# Nanobody variants against an IrrE N-terminal-like domain

The target is an IrrE N-terminal-like domain-containing protein from a Vulcanimicrobiota bacterium.

Target sequence: MNLRRAFEMAREFSVRIEHADLGTWGAHELRSEYDPSGPVIRVNQRVIESLRANEAAQFISMAVGHELYHHLEHRGDVDRVADRKARERAADAFALELLNQCHFERNEVEPRSWLTEKGF

Starting nanobody (VHH) sequence: QVQLQESGGGLVQAGGSLRLSCAASGYTFSSFYMGWYRQAPGKEREFVAAITGSGVANYADSVKGRFTISRDNAKNTVYLQMNSLKPEDTAVYYCAATNLLRPGFRYWGQGTQVTVSS

Folding the sequences together gives this model.
């Protein structure tokens, strides 16, 4: 599991990552959002605070990867299909592949340390 | 399978220039985000520059204004023009490719040595 890869790619695309209270929506909390005017990805601090450290680290990495996919759509680096549910599934698949990426250097870190390093 | 071959490394005096090339084979080049990374002895591999299939380039702060990444999709090649070289730029430079349609694996070249003498 690679907690850093989504952050590395966001940096490589000059997309900022922030945390903020994005509120709740009925039975579903907002995970994150992508703001193309930044460009910036915001991860919901309310959700982060409800999770144990290892769960929070995985959630943040998935959220960043998910929103980074929407950045790629916005830029035209990947095709934007008309079906919203298909786009959301593609964004989740993209994030999951980044999280599970094999890499040359060990990037496994203690989740609490990693969260502190990333300002969460 | 994607194969990447770097070339253009060497020894150069500070203030000089080098142009690295990375020839790619075995894939549809336009769907790949291409990057250059470097690793000095005893240091972690670090990002240098990247360019998307659409031609948008991004750079590490340490190389902005001195290095230029470009790509030639007809030749399946990405370039790194390195100007105003400093001894701190001494490293092995690696080319990397990611298929944005299936980003679960990043392909790496073997690396090319760049040595900048003072």
């Amino acid at each position: 599991m690679n907690l850093r890869r989504a952050f590395e790619m966001a940096r490589e695309f000059s997309v900022r990552i922030e945390h903020a209270d994005l509120g709740t929506w009925g039975a579903h909390e907002l995970r994150s959002e992508y703001d193309p005017s930044g460009p910036v990805i915001r991860v919901n601090q309310r959700v982060i605070e409800s999770l144990r450290a290892n769960e929070a680290a995985q959630f943040i990495s998935m959220a960043v990867g998910h929103e980074l996919y929407h950045h790629l759509e916005h830029r035209g680096d990947v095709d934007r299909v008309a079906d919203r549910k298909a786009r959301e599934r593609a964004a989740d698949a993209f994030a999951l592949e980044l999280l599970n990426q094999c890499h040359f250097e060990r990037n496994e870190v203690e989740p609490r340390s990693w969260l502190t390093e990333k300002g969460f | 399978q994607v194969q990447l071959q770097e070339s253009g490394g060497g020894l150069v005096q500070a203030g000089g220039s080098l142009r690295l090339s990375c020839a790619a084979s075995g894939y549809t080049f336009s769907s790949f985000y291409m990057g250059w990374y470097r690793q000095a002895p005893g240091k972690e591999r670090e990002f240098v520059a990247a360019i998307t299939g659409s031609g948008v380039a991004n750079y590490a702060d340490s190389v902005k204004g001195r290095f230029t990444i470009s790509r030639d999709n007809a030749k399946n090649t990405v370039y790194l023009q390195m100007n105003s070289l400093k001894p701190e730029d001494t490293a092995v430079y690696y080319c990397a490719a990611t298929n944005l349609l299936r980003p679960g694996f990043r392909y790496w070249g073997q690396g090319t040595q760049v040595t900048v003498s003072s």

Numbering is sequential along each chain, not an antibody scheme. All structures and binding outcomes here are model predictions, and experiments might show otherwise.

The starting nanobody sits on a largely helical surface. Its Y33, Y37, F47 and R106 surround target E12, while CDR2 runs along target F13, S14, R75 and the loop residue D77. CDR3 reaches target L72, F94 and E97. Each variant is compared with its parent, the best design so far.

## F105->V

Binder F105, in CDR3, has no steady contact with the target. After F105->V, the predicted affinity is much lower. No reliable pose emerges, which the contacts do not explain. In this parent, the ring may help shape the loop.

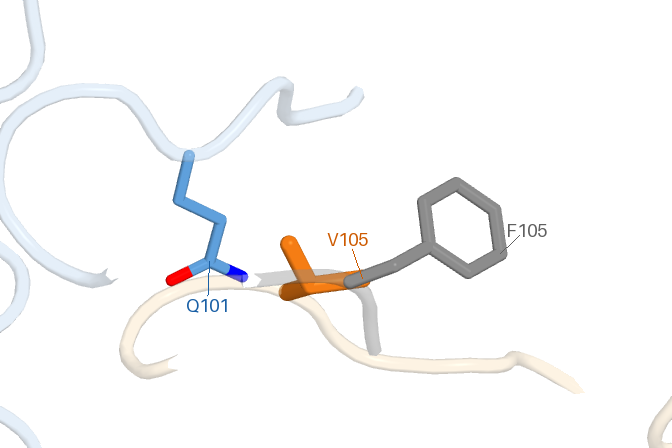
F105->V on the parent's pose near target Q101, with the old side chain gray, the new one orange and target residues blue. In every panel, a dashed line is a polar contact in that particular model; a bond that most other predictions lack is treated as absent in the text.

## S31->T

Binder S31, in CDR1, makes no lasting contact. The effect of S31->T on predicted binding is detrimental. Threonine also stays clear of the target, and binder L100 gains packing on target D77. Neither observation accounts for the loss.

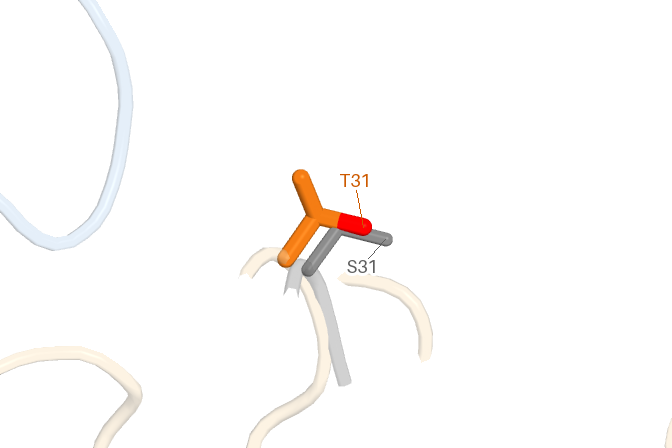
S31->T, with no target residue close enough to draw.

## Y33->F

Binder Y33, in CDR1, hydrogen-bonds to target E12 and packs against E12 and F13. What Y33->F does to modelled binding is weaken it sharply. The variant cannot be placed with confidence. Only the hydroxyl is removed, so its bond to the E12 carboxylate is probably an anchor.

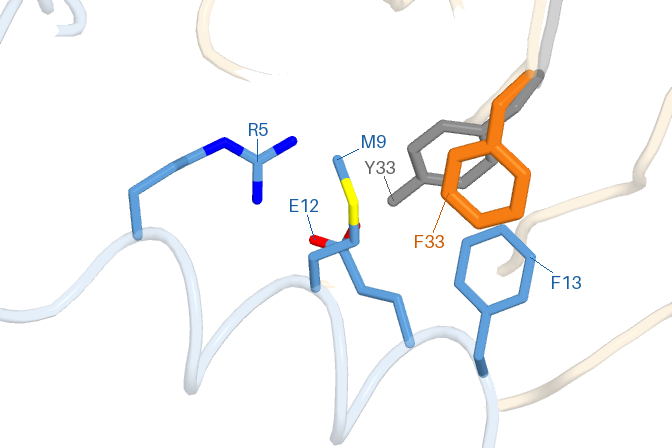
Y33->F on the parent's pose, with target R5, M9, E12 and F13.

## T98->S

Binder T98, in CDR3, grazes target R5 and M9. The predicted verdict on T98->S is an impaired binder. Serine grazes only R5. Binder Y33, F47 and L100 gain contacts with target R5, R11 and D77 respectively, but binder T52 and S54 lose their hold on D77. The threonine methyl may help seat the loops.

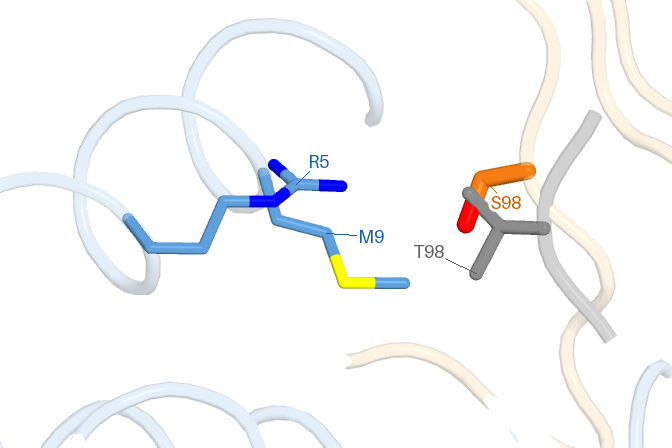
T98->S beside target R5 and M9.

## L100->M

Binder L100, in CDR3, packs against target L72. The L100->M mutation severely compromises predicted affinity. No dependable pose remains. Methionine is hydrophobic too, but longer and unbranched, suggesting that shape matters in this patch.

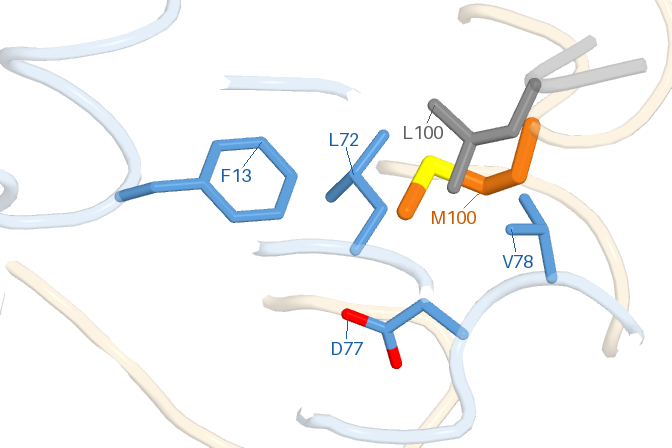
L100->M among target F13, L72, D77 and V78.

## Y33->K + T52->R + S54->R

Binder Y33 holds target E12 and F13. In CDR2, T52 packs on target F13 and D77 and hydrogen-bonds to R75 and D77, while S54 also bonds to D77. After these mutations, the computed affinity is far lower. The pose becomes uncertain. Positive charges might seem suited to E12 and D77, but these long side chains probably fit poorly, and target R75 could repel them.

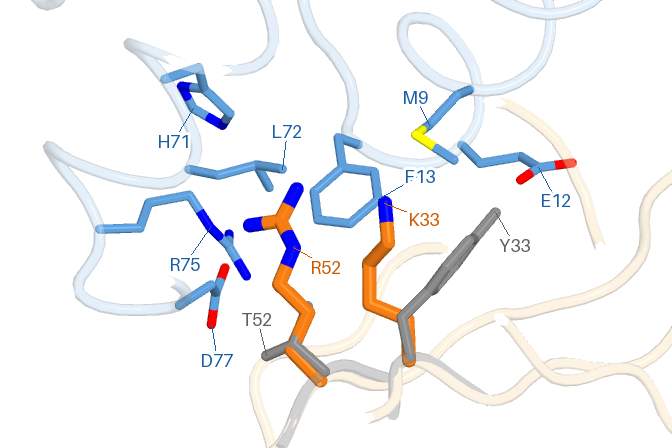
T52->R and Y33->K on the parent's pose, with target E12, F13, R75 and D77.

## R106->Y

Binder R106, in CDR3, forms a salt bridge with target E12 but lies near the like-charged target R5. The effect of R106->Y on predicted binding is favorable, and this variant becomes the parent.

Tyrosine packs against target R5 and Q101. The pose shifts, with binder L101 now packing on target V78 and binder R102 forming a salt bridge to target E97. Relief of the repulsion, together with the new contacts, probably outweighs the lost bridge.

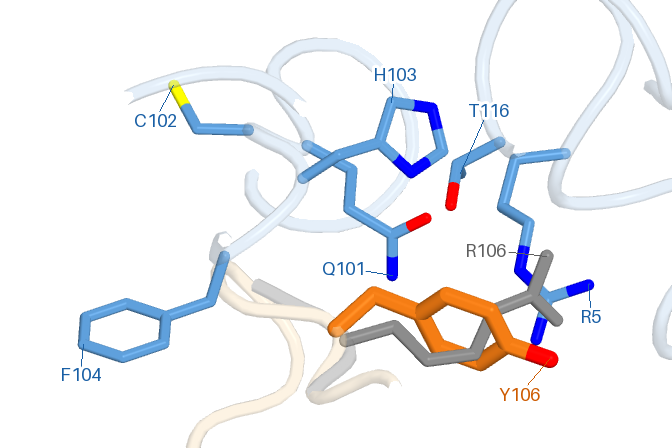
R106->Y with the old binder on the new pose, near target R5, Q101, H103 and F104.

## S54->G

Binder S54 hydrogen-bonds to target D77. What S54->G does to predicted binding is weaken it greatly. No convincing pose is found. Glycine removes the hydroxyl and frees the backbone, and either could unsettle CDR2.

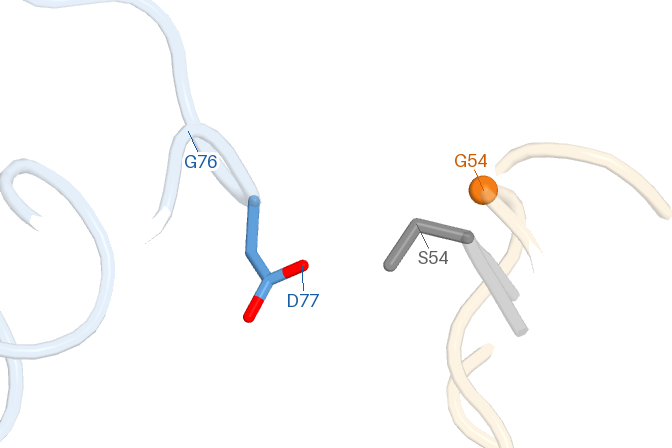
S54->G beside target G76 and D77.

## Y33->E + L100->F + R102->S

Binder Y33 bonds to target E12 and packs on F13, binder L100 packs on target M9 and L72, and binder R102 pairs with target E97. The modelled verdict is a badly impaired binder. Its placement is unreliable. An acid facing E12, a bulkier hydrophobe and a lost salt bridge could each contribute.

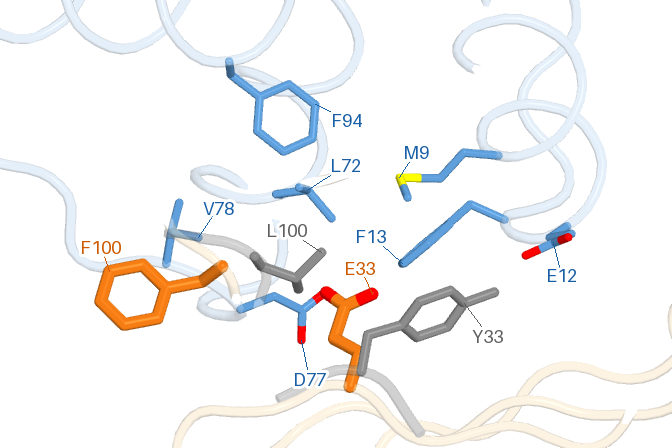
L100->F and Y33->E on the parent's pose, with target M9, E12, F13 and L72.

## G104->L

Binder G104, in CDR3, hydrogen-bonds through its backbone to target E97. The G104->L mutation heavily compromises predicted affinity. There is no trustworthy pose. Leucine retains the backbone groups, so the likely problem is crowding or a turn geometry that needs glycine.

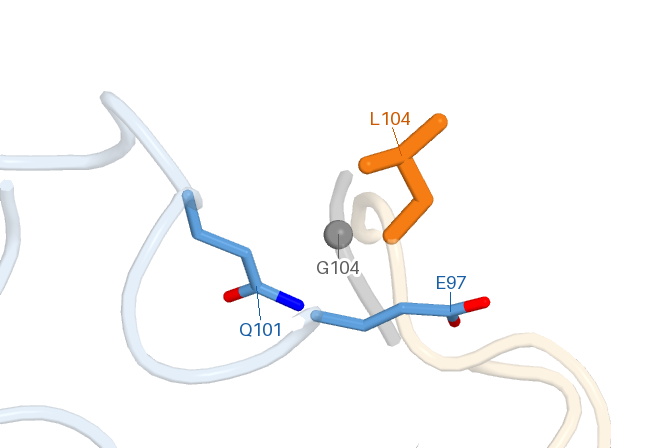
G104->L near target E97 and Q101.

## S31->T + L101->R + F105->V

Binder S31 has no steady contact, binder L101 packs on target V78, and binder F105 brushes target Q101. After these mutations, the predicted affinity is much higher, and all three join R106->Y in the new parent.

Binder R101 keeps the V78 packing and adds a hydrogen bond to target Y69, a pairing suited to arginine's aliphatic stem and polar tip. T31 only grazes target D77, and V105 target Q101 and H103. Binder Y37 and Y106 gain packing on target F104, although Y106 stops packing on R5, and binder N58 bonds to the target E12 backbone.

R101 is a plausible contributor, but no variant isolates it. S31->T and F105->V each lowered predicted binding in the starting design, so their effects either depend on context or are outweighed here.

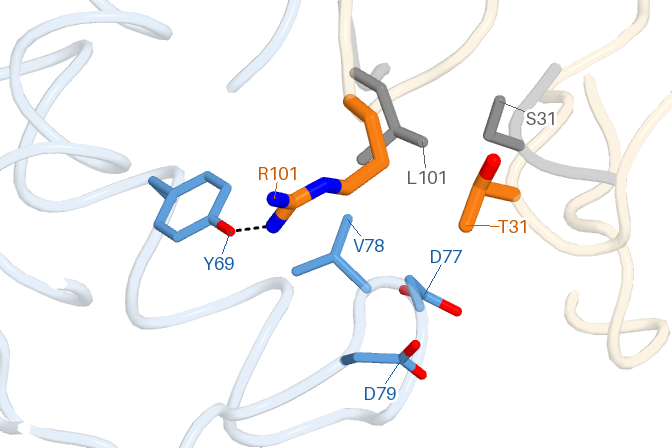
L101->R and S31->T, with target Y69, D77, V78 and D79.

## R101->L + V105->K + Y106->R

Binder R101 contacts target Y69 and V78, and V105 grazes target Q101 and H103. Binder Y106 hydrogen-bonds to target R5, makes a backbone bond to H103 and packs on H103 and F104. The effect of the three mutations on computed binding is detrimental.

The nanobody adopts a different pose. Its L101 makes a backbone bond to target R5 and packs on Q101, K105 has no steady partner, and R106 bonds to the target D77 backbone. These contacts apparently do not replace the ones lost.

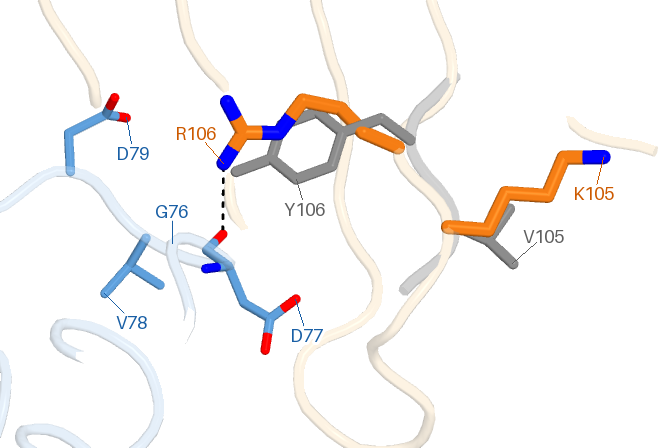
Y106->R and V105->K with the old binder on the new pose, near target D77, V78 and D79.

## T31->L + T52->I + Y106->R

Binder T31 skims target D77, T52 packs on target F13 and D77, and Y106 engages target R5, H103 and F104. What this combination does to predicted binding is weaken it drastically. The model settles on no clear pose. Returning a positive charge near R5 is one suspect, as is placing larger hydrophobes beside D77.

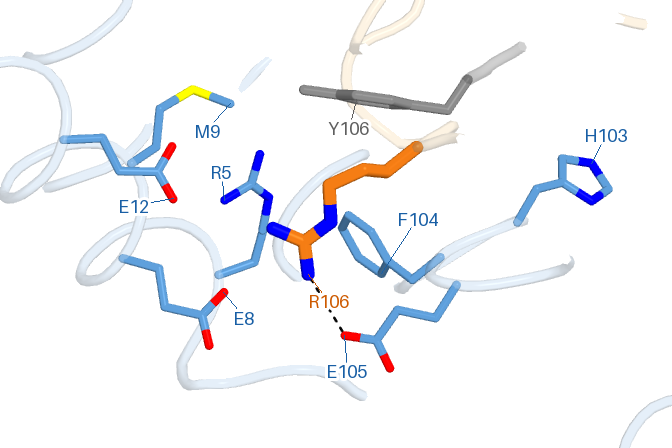
Y106->R near target R5, E12, H103 and F104.

## Y33->W + V56->Y + L100->F

Binder Y33 holds target E12 and F13, V56 in CDR2 lightly touches target R75, and L100 rests on target M9 and L72. The predicted verdict is a much poorer binder. No pose is well supported. All three side chains grow, so crowding is plausible, and the Y33 hydroxyl is lost as well.

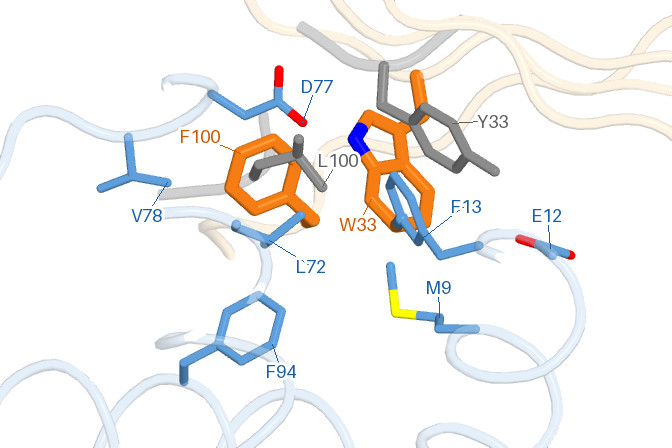
L100->F and Y33->W among target M9, E12, F13 and L72.

## S54->P + L100->W + G104->S

Binder S54 now only brushes target D77, L100 packs on target M9 and L72, and the G104 backbone bonds to target E97. These mutations strongly compromise modelled affinity. The pose is unresolved. Tryptophan may overfill the leucine's space, while proline and serine may distort their loops.

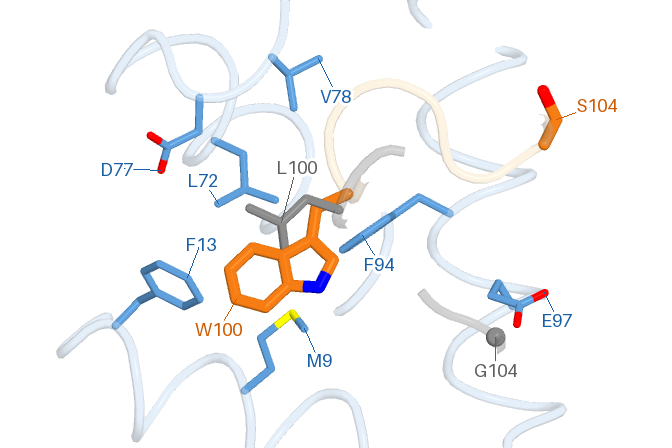
L100->W and G104->S, with target M9, L72, F94 and E97.

## P103->R

Binder P103, in CDR3, packs on target F94, E97 and L98 and makes a backbone bond to target Q101. After P103->R, the predicted affinity is far lower. No credible pose results. Proline likely both stiffens the turn and fits this largely hydrophobic patch, roles that suit a long, charged side chain poorly.

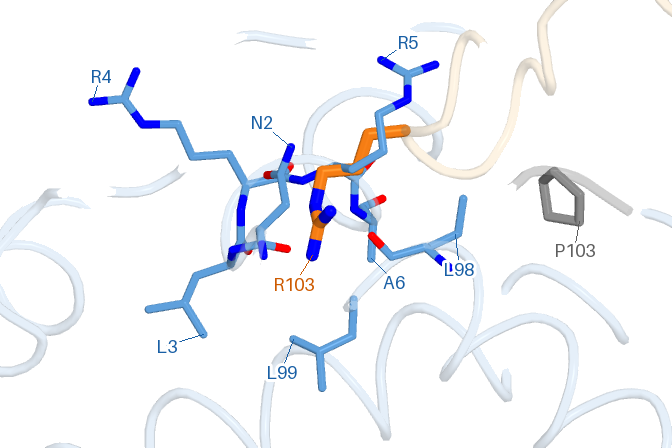
P103->R on the parent's pose, near target R4, R5, L98 and L99.

## Y33->L + N58->L + Y106->R

Binder Y33 contacts target E12 and F13. Binder N58, in CDR2, packs on E12 and bonds to its backbone, while Y106 engages target R5, H103 and F104. The effect of these mutations on predicted binding is strongly detrimental.

The pose changes, putting binder L33 on target V78, L58 on target V81 and A86, and R106 at the target D77 backbone. Removing several polar anchors at once probably releases the original site.

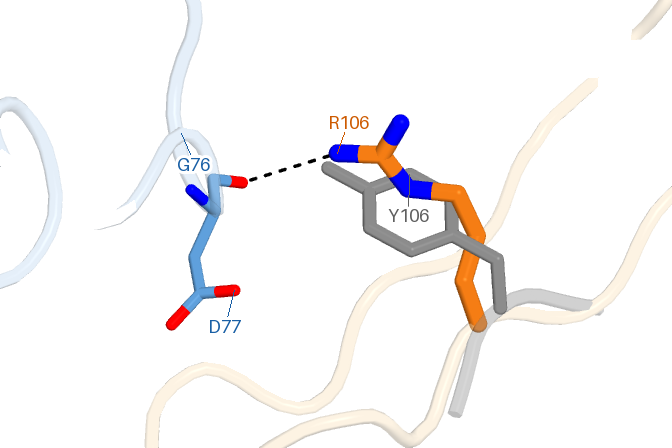
Y106->R with the old binder on the new pose, beside target G76 and D77.

## Y33->N + P103->N + G104->S

Binder Y33 meets target E12 and F13, P103 lies against target F94, E97 and L98, and G104 bonds to E97. What the three mutations do to computed binding is weaken it substantially. The complex has no assured arrangement. Asparagine probably lacks tyrosine's reach, and the proline-glycine turn is lost too, so the causes cannot be separated.

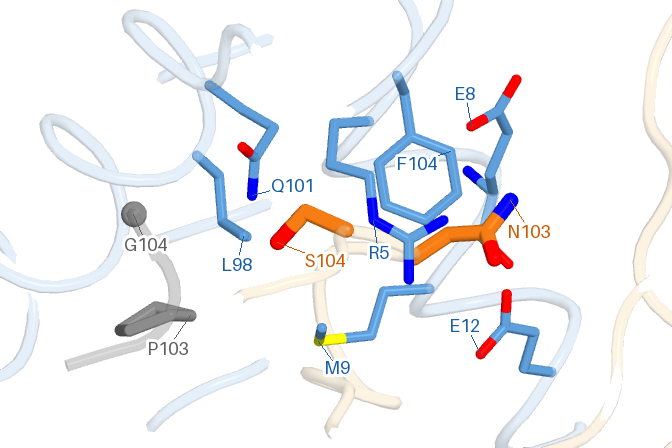
P103->N and G104->S on the parent's pose, near target R5, M9, L98 and Q101.

## N58->S

Binder N58 packs against target E12 and hydrogen-bonds to its backbone. The predicted verdict on N58->S is a markedly impaired binder. Serine keeps the bond but loses the packing, while binder Y33 and Y106 gain packing on target M9 and Q101 respectively. Asparagine's extra bulk may matter, though the contacts hardly explain so large a loss.

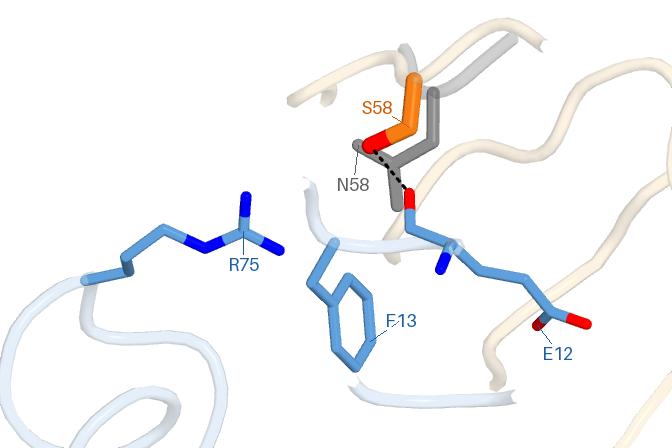
N58->S near target E12, F13 and R75.

## The final design and the target's preferences

The best design carries S31->T + L101->R + F105->V + R106->Y. It is predicted to bind far better than the start, with a confidently modelled interface.

Final sequence: QVQLQESGGGLVQAGGSLRLSCAASGYTFSTFYMGWYRQAPGKEREFVAAITGSGVANYADSVKGRFTISRDNAKNTVYLQMNSLKPEDTAVYYCAATNLRRPGVYYWGQGTQVTVSS

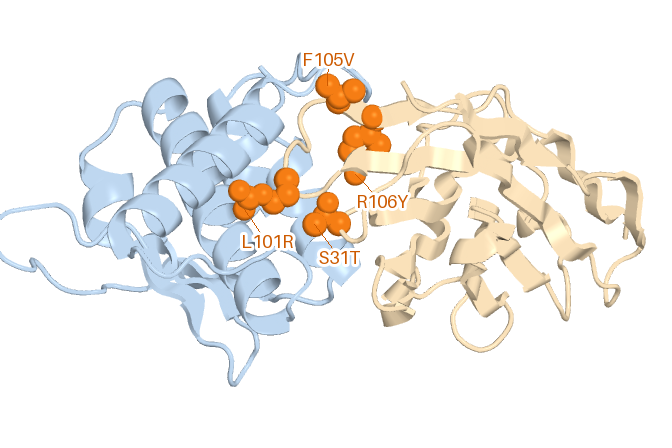
The whole final complex, with the target pale blue, the binder pale orange and the side chains that differ from the start as orange spheres.

The predictions favor a close-fitting ring of contacts around target E12. Binder Y33 supplies a hydroxyl, Y37 another hydrogen bond, F47 packing, and N58 both packing and a bond to the backbone. Beside them, the small polar T52 and S54 suit the edge formed by target F13 and D77.

In CDR3, they favor leucine at 100 against target M9 and L72, and proline at 103 against F94 and L98, followed by a glycine whose backbone bonds to E97. Binder R101 reaches target Y69 and V78, and R102 pairs with E97, though neither arginine is tested alone.

Near target R5, a neutral aromatic at binder 106 is preferred to arginine. Y106 joins framework Y37 and W108 in packing on target F104. Framework E44, never varied, forms a salt bridge with target R4 but lies near the like-charged E105.

The predictions argue against removing the Y33 hydroxyl, lengthening or enlarging L100, replacing P103 or G104, and trimming S54, N58 or T98. They also discourage adding charge merely because an opposite charge lies nearby. Positions 31 and 105 barely reach the target yet affect predicted binding, so mutations there are best judged in the design that will carry them.